# Changes to a minibinder against tryptophan synthase alpha chain

The binder covered a patch of helices and neighbouring loops on the tryptophan synthase alpha chain of Listeria monocytogenes serotype 4a, where hydrophobic side chains lie among histidines and acidic residues. It was 63 residues long and faced this surface with four strands and their loops. All structures and binding effects described here were computed, and none was measured.

Target sequence: MTKTLTNKLAKKDHAAVVTYIMGGDGGLDNLEEQLLFLEKSGVSAIEIGIPFSDPVADGPIIQLAGLRALKEQVSLEAILNKLARSKVQIPLIIMSYINPIFHLGIPKFVELVQKTPVKGLIIPDLPYEHQTLITPELQGTDIALIPLVSLTSPKERLEEIAKQAEGFIYAVTVNGTTGVRSEFDAHIDNHLAYLKSISPVPVLAGFGVSSIEHVEKFAHVCDGVIIGSKVVQMLHEEKTAELGAFLQKAAEVRIEN

Starting binder sequence: GKVDKSRLLIEKGREYSYFIYKKDKDVTEDDVERYAREELGDNYEITRQTVNDFYVFEAKKKQ

Backbone model:
Amino acid sequence: MTKTLTNKLAKKDHAAVVTYIMGGDGGLDNLEEQLLFLEKSGVSAIEIGIPFSDPVADGPIIQLAGLRALKEQVSLEAILNKLARSKVQIPLIIMSYINPIFHLGIPKFVELVQKTPVKGLIIPDLPYEHQTLITPELQGTDIALIPLVSLTSPKERLEEIAKQAEGFIYAVTVNGTTGVRSEFDAHIDNHLAYLKSISPVPVLAGFGVSSIEHVEKFAHVCDGVIIGSKVVQMLHEEKTAELGAFLQKAAEVRIEN
Amino acid sequence: GKVDKSRLLIEKGREYSYFIYKKDKDVTEDDVERYAREELGDNYEITRQTVNDFYVFEAKKKQ
């Protein structure tokens, strides 16, 4: 019943830390070493992005990582085949746009994923209303379909999504208003606390994390963080010692809610 | 029947695009394919699929 990913992230003592990397950035031969390094650094789970030609939900650092991986001709199937041989003991999460999944074929995709340490899927261009496109194939598996939830969604919609949530809730913000960033930031804590209060699974913040102080702030209002651009950039710059120290300290932040 | 855009997801890619429609009682697979052809024009080859409770059309640009 309870997914492995939910159990892993529901640790109450310390903030959950999930790192994002772009699969195949620097080539597929580096993937396993990156996974083992992040695991050793104390992260709770690793999100692996699938390079795609039209990454509408990615920010600029992650877009550049995807372009580097595409230059290496990295594909979804090739990543899954590498992950099938991985020695990591923490859960992995695939983040992919729907197009590569459709092209591989949903039944084949799920079959391949089940042979890997992957325990969650994030499909940013698959809205809640279309989840039954893939949920029948996930039934009976240990693979959670992770909802991306905008904190500015109506409360009724948040409650509907939370009732069905597995794995964790990936909280994001909508950056549609100019010039009100600081005022919007003051209300973010209230939105996260509300979402946490109604969620049957951990709530993780997928934005605004570049420092330990940011992790400490989120530890007061939700269950942890997803760290993307900082991890991707530091791996690209080969600052692995500094990244490891940062992640170890982040993983030791205590939950204060 | 008339295609309900709230049930329609369009996923465009450089080589393959997908029109994904959640089935309802009033709209047929032919209705959705006609909508997709009107949106794409004549320069695409469309292949039908049925995936769970969806009509799905893969569109590939003609060579």
């Amino acid at each position: 019943m309870t997914k492995t990913l939910t159990n892993k992230l529901a640790k109450k003592d310390h903030a959950a830390v999930v790192t994002y990397i772009m699969g195949g950035d620097g080539g597929l031969d580096n993937l396993e070493e990156q996974l083992l390094f992040l695991e050793k650094s104390g992260v709770s789970a690793i999100e692996i992005g699938i390079p795609f030609s039209d990454p509408v939900a990615d920010g600029p650092i992650i877009q550049l990582a995807g372009l580097r991986a595409l230059k290496e001709q990295v594909s979804l199937e090739a990543i899954l085949n590498k992950l099938a041989r991985s020695k990591v003991q923490i859960p992995l999460i695939i983040m992919s746009y729907i197009n590569p999944i459709f092209h591989l074929g949903i039944p084949k995709f799920v079959e391949l994923v089940q042979k890997t340490p992957v325990k969650g899927l994030i499909i940013p261009d698959l809205p809640y209303e279309h989840q039954t496109l893939i949920t029948p194939e996930l039934q009976g598996t240990d693979i959670a379909l992770i909802p991306l939830v905008s904190l500015t969604s109506p409360k009724e919609r948040l409650e509907e999504i939370a009732k069905q949530a597995e794995g964790f809730i990936y909280a994001v913000t909508v950056n549609g208003t100019t010039g009100v960033r600081s005022e919007f930031d003051a209300h973010i804590d209230n939105h996260l606390a509300y979402l946490k209060s109604i969620s049957p699974v951990p709530v993780l913040a997928g934005f605004g994390v570049s420092s330990i102080e940011h992790v400490e702030k989120f530890a007061h209002v939700c269950d942890g963080v997803i760290i993307g651009s900082k991890v991707v950039q530091m791996l690209h710059e080969e600052k692995t010692a500094e990244l490891g120290a940062f992640l170890q300290k982040a993983a030791e932040v205590r939950i204060e809610n | 029947g008339k295609v309900d855009k709230s049930r329609l997801l369009i996923e465009k890619g450089r080589e393959y695009s997908y029109f994904i429609y959640k089935k309802d009682k009033d709209v047929t697979e032919d209705d959705v394919e006609r909508y997709a052809r009107e949106e794409l024009g004549d320069n695409y080859e469309i292949t039908r699929q049925t995936v769970n409770d969806f009509y799905v059309f893969e569109a590939k640009k003609k060579q």

1. Carrying R14→L, Y16→S and E58→H, the binder was predicted to bind worse than the starting design. Its loop residue R14 had rested against target S53, Y16 on strand 2 had met target H103 and made a backbone hydrogen bond with N99, and E58 on strand 4 had grazed H103. The variant could not be placed reliably and was dropped, with no single change identifiable as the cause.

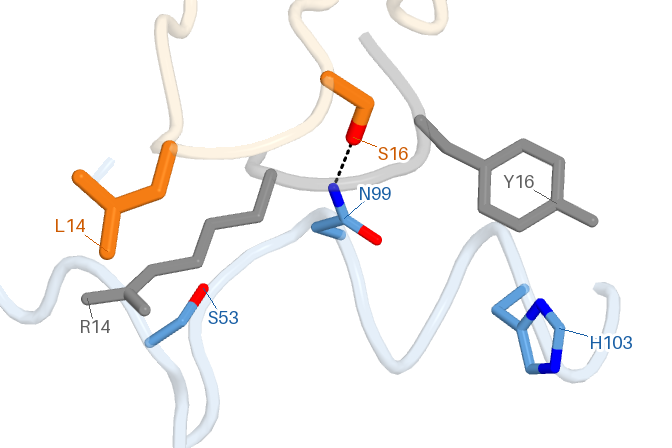
R14→L and Y16→S are shown near target S53, N99 and H103, with old side chains gray, new ones orange and target residues blue. Dashes in these pictures mark polar contacts in a single prediction; the discussion ignores those that don't recur across predictions.

2. For the F54→Y variant, the modelled interface was better. On strand 4, the phenylalanine had lain against target H130, T132 and L133. Tyrosine kept that packing and added a hydrogen bond to H130, presumably through its hydroxyl, which seems to have outweighed the loss of binder R7's backbone bond to the same histidine. This became the running best.

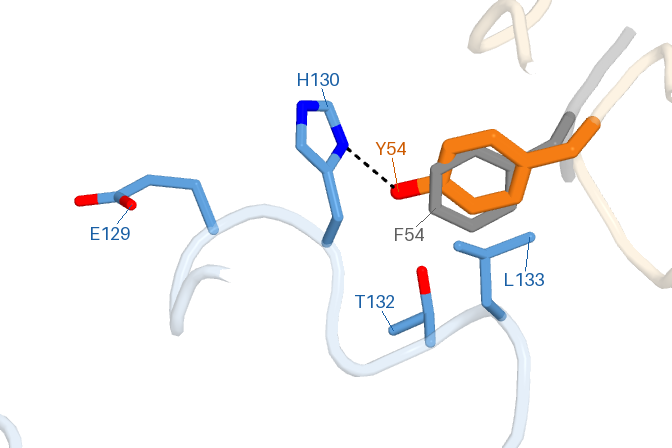
F54→Y is shown with target E129, H130, T132 and L133.

3. When R7→E, Y18→R and I20→V were introduced, the predicted complex was far weaker. Binder R7 had only brushed target H130. On strand 2, however, Y18 had covered target N99 and F102 and bonded to the H103 backbone, while I20 had bridged target F102 and L133. Thinning this hydrophobic cover may have been costly, but no dependable structure emerged to show it. The changes were discarded.

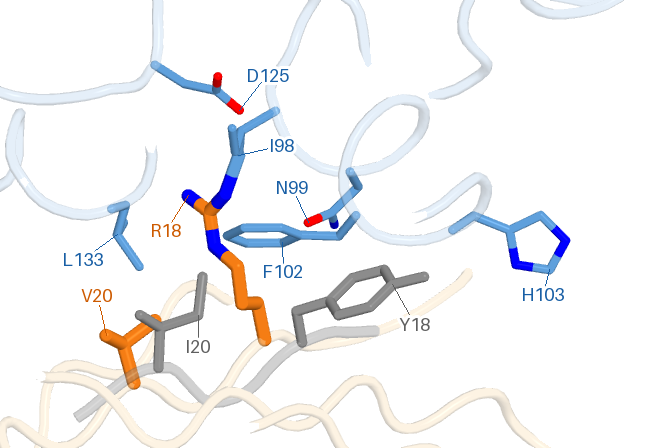
Y18→R and I20→V are shown near target N99, F102, H103 and L133.

4. The complex bearing L9→I and K62→I was computed to be about as tight as the running best. On strand 1, leucine had touched target P127, and the similarly hydrophobic isoleucine reached both P127 and H130. Binder loop position 62 made no lasting contact in either form. Neither change was kept.

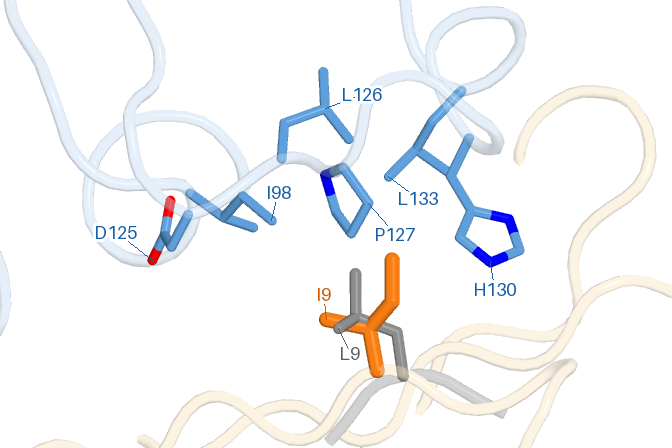
L9→I is shown with target P127, H130 and their neighbours.

5. With R14→K, the predicted verdict was a large impairment. Arginine had leaned on target S53 and made a backbone hydrogen bond with it, whereas the lysine variant had no reliable placement. Preserving the positive charge was not enough in this design, and the contacts did not reveal why. Arginine stayed.

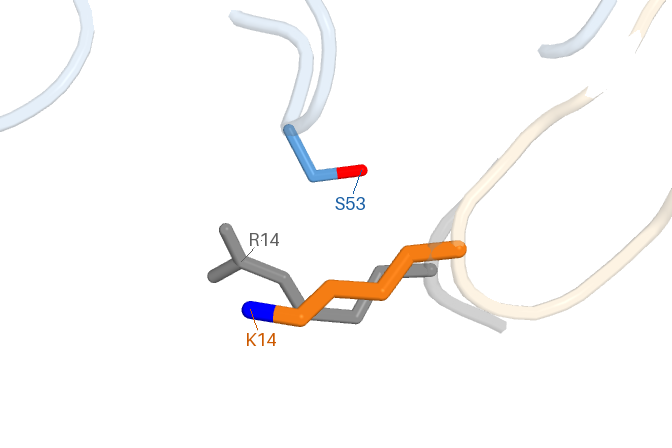
R14→K is shown beside target S53.

6. Carrying Y54→I, the binder was expected to bind far worse than the running best, and its position on the target became uncertain. Isoleucine cannot supply tyrosine's hydrogen bond to target H130. Since phenylalanine had held a place without that bond, losing the flat ring against target H130, T132 and L133 probably mattered too. Tyrosine was retained.

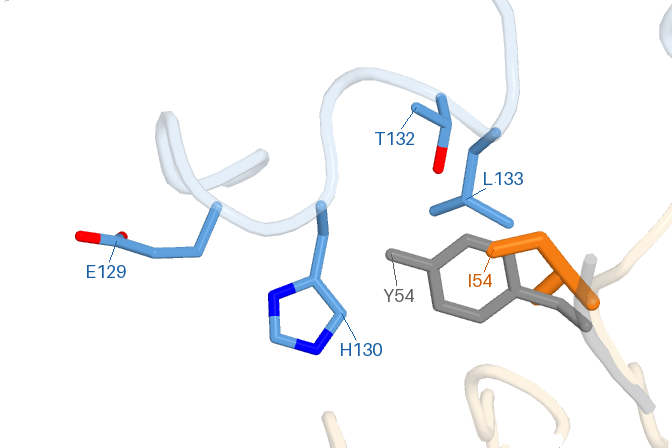
Y54→I is shown with target E129, H130, T132 and L133.

7. For the S6→D variant, predicted binding was essentially unchanged. Serine and aspartate both merely skimmed target H130 from a binder loop, so the new charge apparently had little to act on. The change was not adopted.

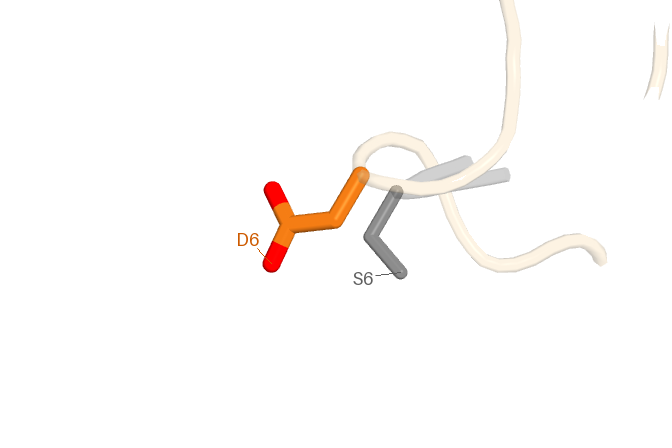
S6→D is shown with no target residue close enough to draw.

8. When R14→H, N52→I and E58→Y were introduced, the computed complex was far weaker. Binder R14 had bonded with target S53, and binder E58 with target H103. From a loop, binder N52 had touched target P136 and hydrogen-bonded to E137 and the backbone of T132 and L133. An isoleucine side chain cannot form such bonds, though any of the changes could have contributed. The variant had no trustworthy structure and was dropped.

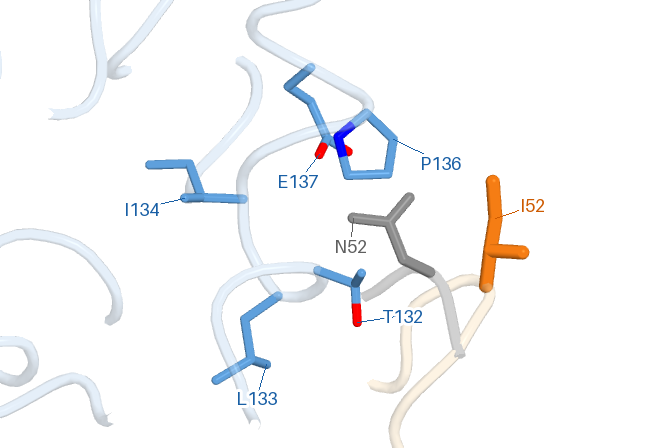
N52→I, laid onto the earlier design's pose, is shown with target T132, L133, P136 and E137.

9. The complex bearing K12→N was predicted to be looser than the running best. Both residues, on strand 1, made only glancing contact with target F52, D54 and N99. Elsewhere, binder N52 lost its bond to the target T132 backbone, suggesting an indirect effect that the local contacts did not explain. Lysine stayed.

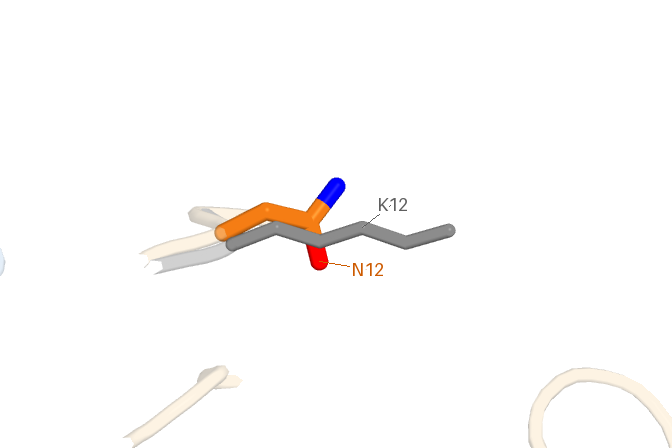
K12→N is shown with no target residue within drawing range.

10. With K12→E and V56→E, the computed verdict was a large impairment. Binder K12 had sat at the fringe near target D54, while V56 on strand 4 had pressed against target F102. A carboxylate plausibly suits neither an acidic neighbour nor a hydrophobic ring, but the variant found no convincing placement and the effects could not be separated. Both changes were discarded.

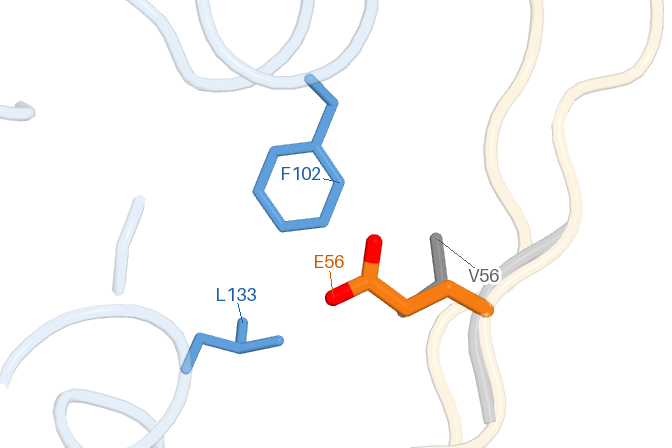
V56→E, laid onto the earlier design's pose, is shown with target F102 and L133.

11. Carrying E11→S and K62→I, the binder was predicted to bind better than the running best. On strand 1, glutamate had touched target I98 and D125, bringing negative charges together. Serine removed that pairing and made a backbone hydrogen bond with target N99. Binder S6 gained a backbone bond to target H130, while target T132 lost its bond with binder N52 and its packing with Y54. Position 62 still made no stable contact, so relief of repulsion is the likelier explanation, although E11→S was not tested alone. Both changes were carried forward.

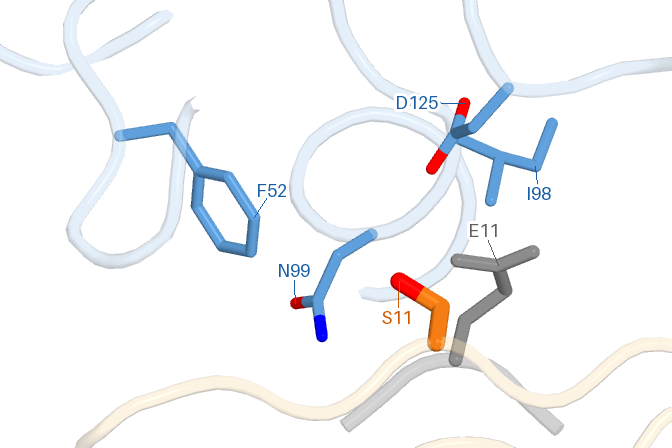
E11→S is shown with target F52, I98, N99 and D125.

12. For the variant with L9→I, R14→K and K23→I, the modelled interface was better. Binder I9 kept leucine's contacts with target P127 and H130, K14 kept the backbone bonds to target S53 and D54, and loop position 23 stayed unengaged. Binder Y54 gained a hydrogen bond to target T132, and binder V51 came off target L133. These shifts did not single out a responsible change. R14→K had been very damaging alone in round 5, so its effect apparently depended on the surrounding sequence. All three changes entered the running best.

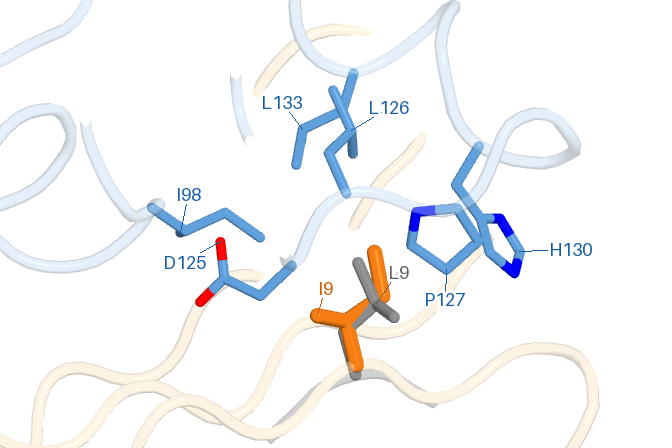
L9→I is shown among target residues including P127, H130 and L133.

13. When Y18→H was introduced, the predicted complex was weaker. Histidine still lay against target N99, F102 and H103 but lacked tyrosine's hydrogen bond to the H103 backbone, probably because it is shorter. A new bond from binder E58 to target H103 did not appear to compensate. Tyrosine was retained.

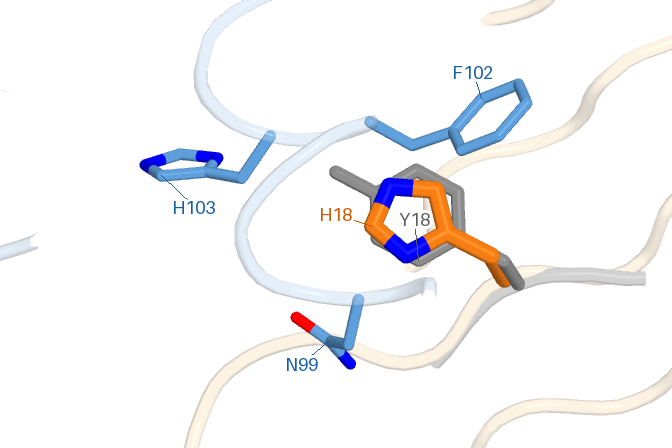
Y18→H is shown with target N99, F102 and H103.

14. The complex bearing S11→N, S17→V and V51→M was computed to be far looser than the running best. Binder N11 kept serine's contacts with target I98 and N99 and added a hydrogen bond to D125. On strand 3, M51 settled against target I106, which valine had only grazed, while V17 on strand 2 gave up a faint touch on target N99. The bonds from binder S6 to target H130 and from binder Y54 to target T132 disappeared. These losses may have contributed, but the contacts did not account for so large a drop. Nothing was kept.

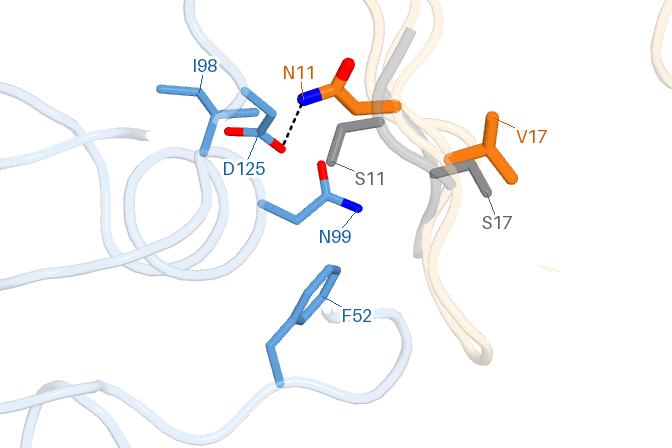
S11→N and S17→V are shown with target F52, I98, N99 and D125.

15. With S6→D, S17→I and D53→G, the predicted verdict was little or no change. Binder D6 preserved the backbone bond to target H130, I17 lost a marginal contact with target N99, and binder loop position 53 remained unengaged. Binder N52 gained packing against target L133 without evident benefit. The running best stood.

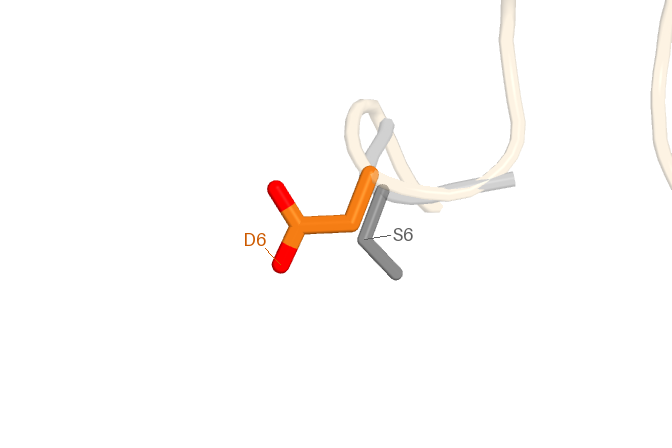
S6→D is shown without target residues, none being near enough to draw.

The best design overall came from round 12 and carried L9→I, E11→S, R14→K, K23→I, F54→Y and K62→I. Its interface was modelled with confidence, and it was predicted to bind far better than the start.

Final binder sequence: GKVDKSRLIISKGKEYSYFIYKIDKDVTEDDVERYAREELGDNYEITRQTVNDYYVFEAKKIQ

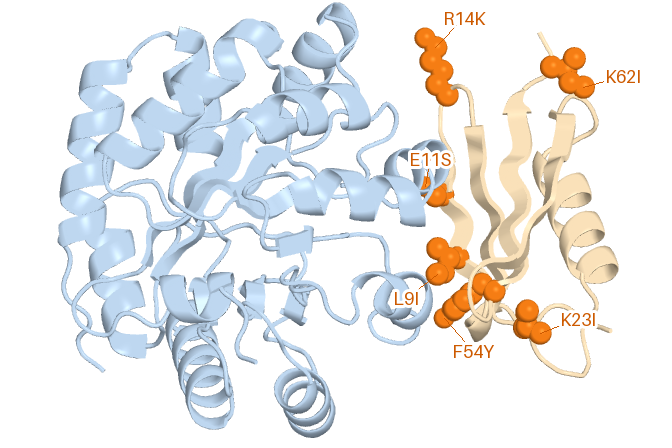
The whole final complex is shown with the target pale blue, the binder pale orange and side chains that differ from the start as orange spheres.

Against this target, the predictions favored a hydrophobic centre, with binder I20 and V56 on target F102, I20 also on L133, and leucine or isoleucine at binder position 9 against target P127 and H130. Around it they favored tyrosines at binder positions 18 and 54, able both to pack and to hydrogen-bond. Binder Y16 lay along target N99 and H103, polar N52 bonded to target L133 and E137, and a small neutral residue at binder position 11 appeared to suit the area near target D125. Binder positions 6 and 14 contributed backbone bonds: 6 accepted serine or aspartate, whereas the choice of arginine or lysine at 14 depended on context. The predictions argued against isoleucine at binder position 54, histidine at 18 and asparagine at 12. Less certainly, since the evidence came from combined changes, they disfavored acidic side chains facing target F102 or D125.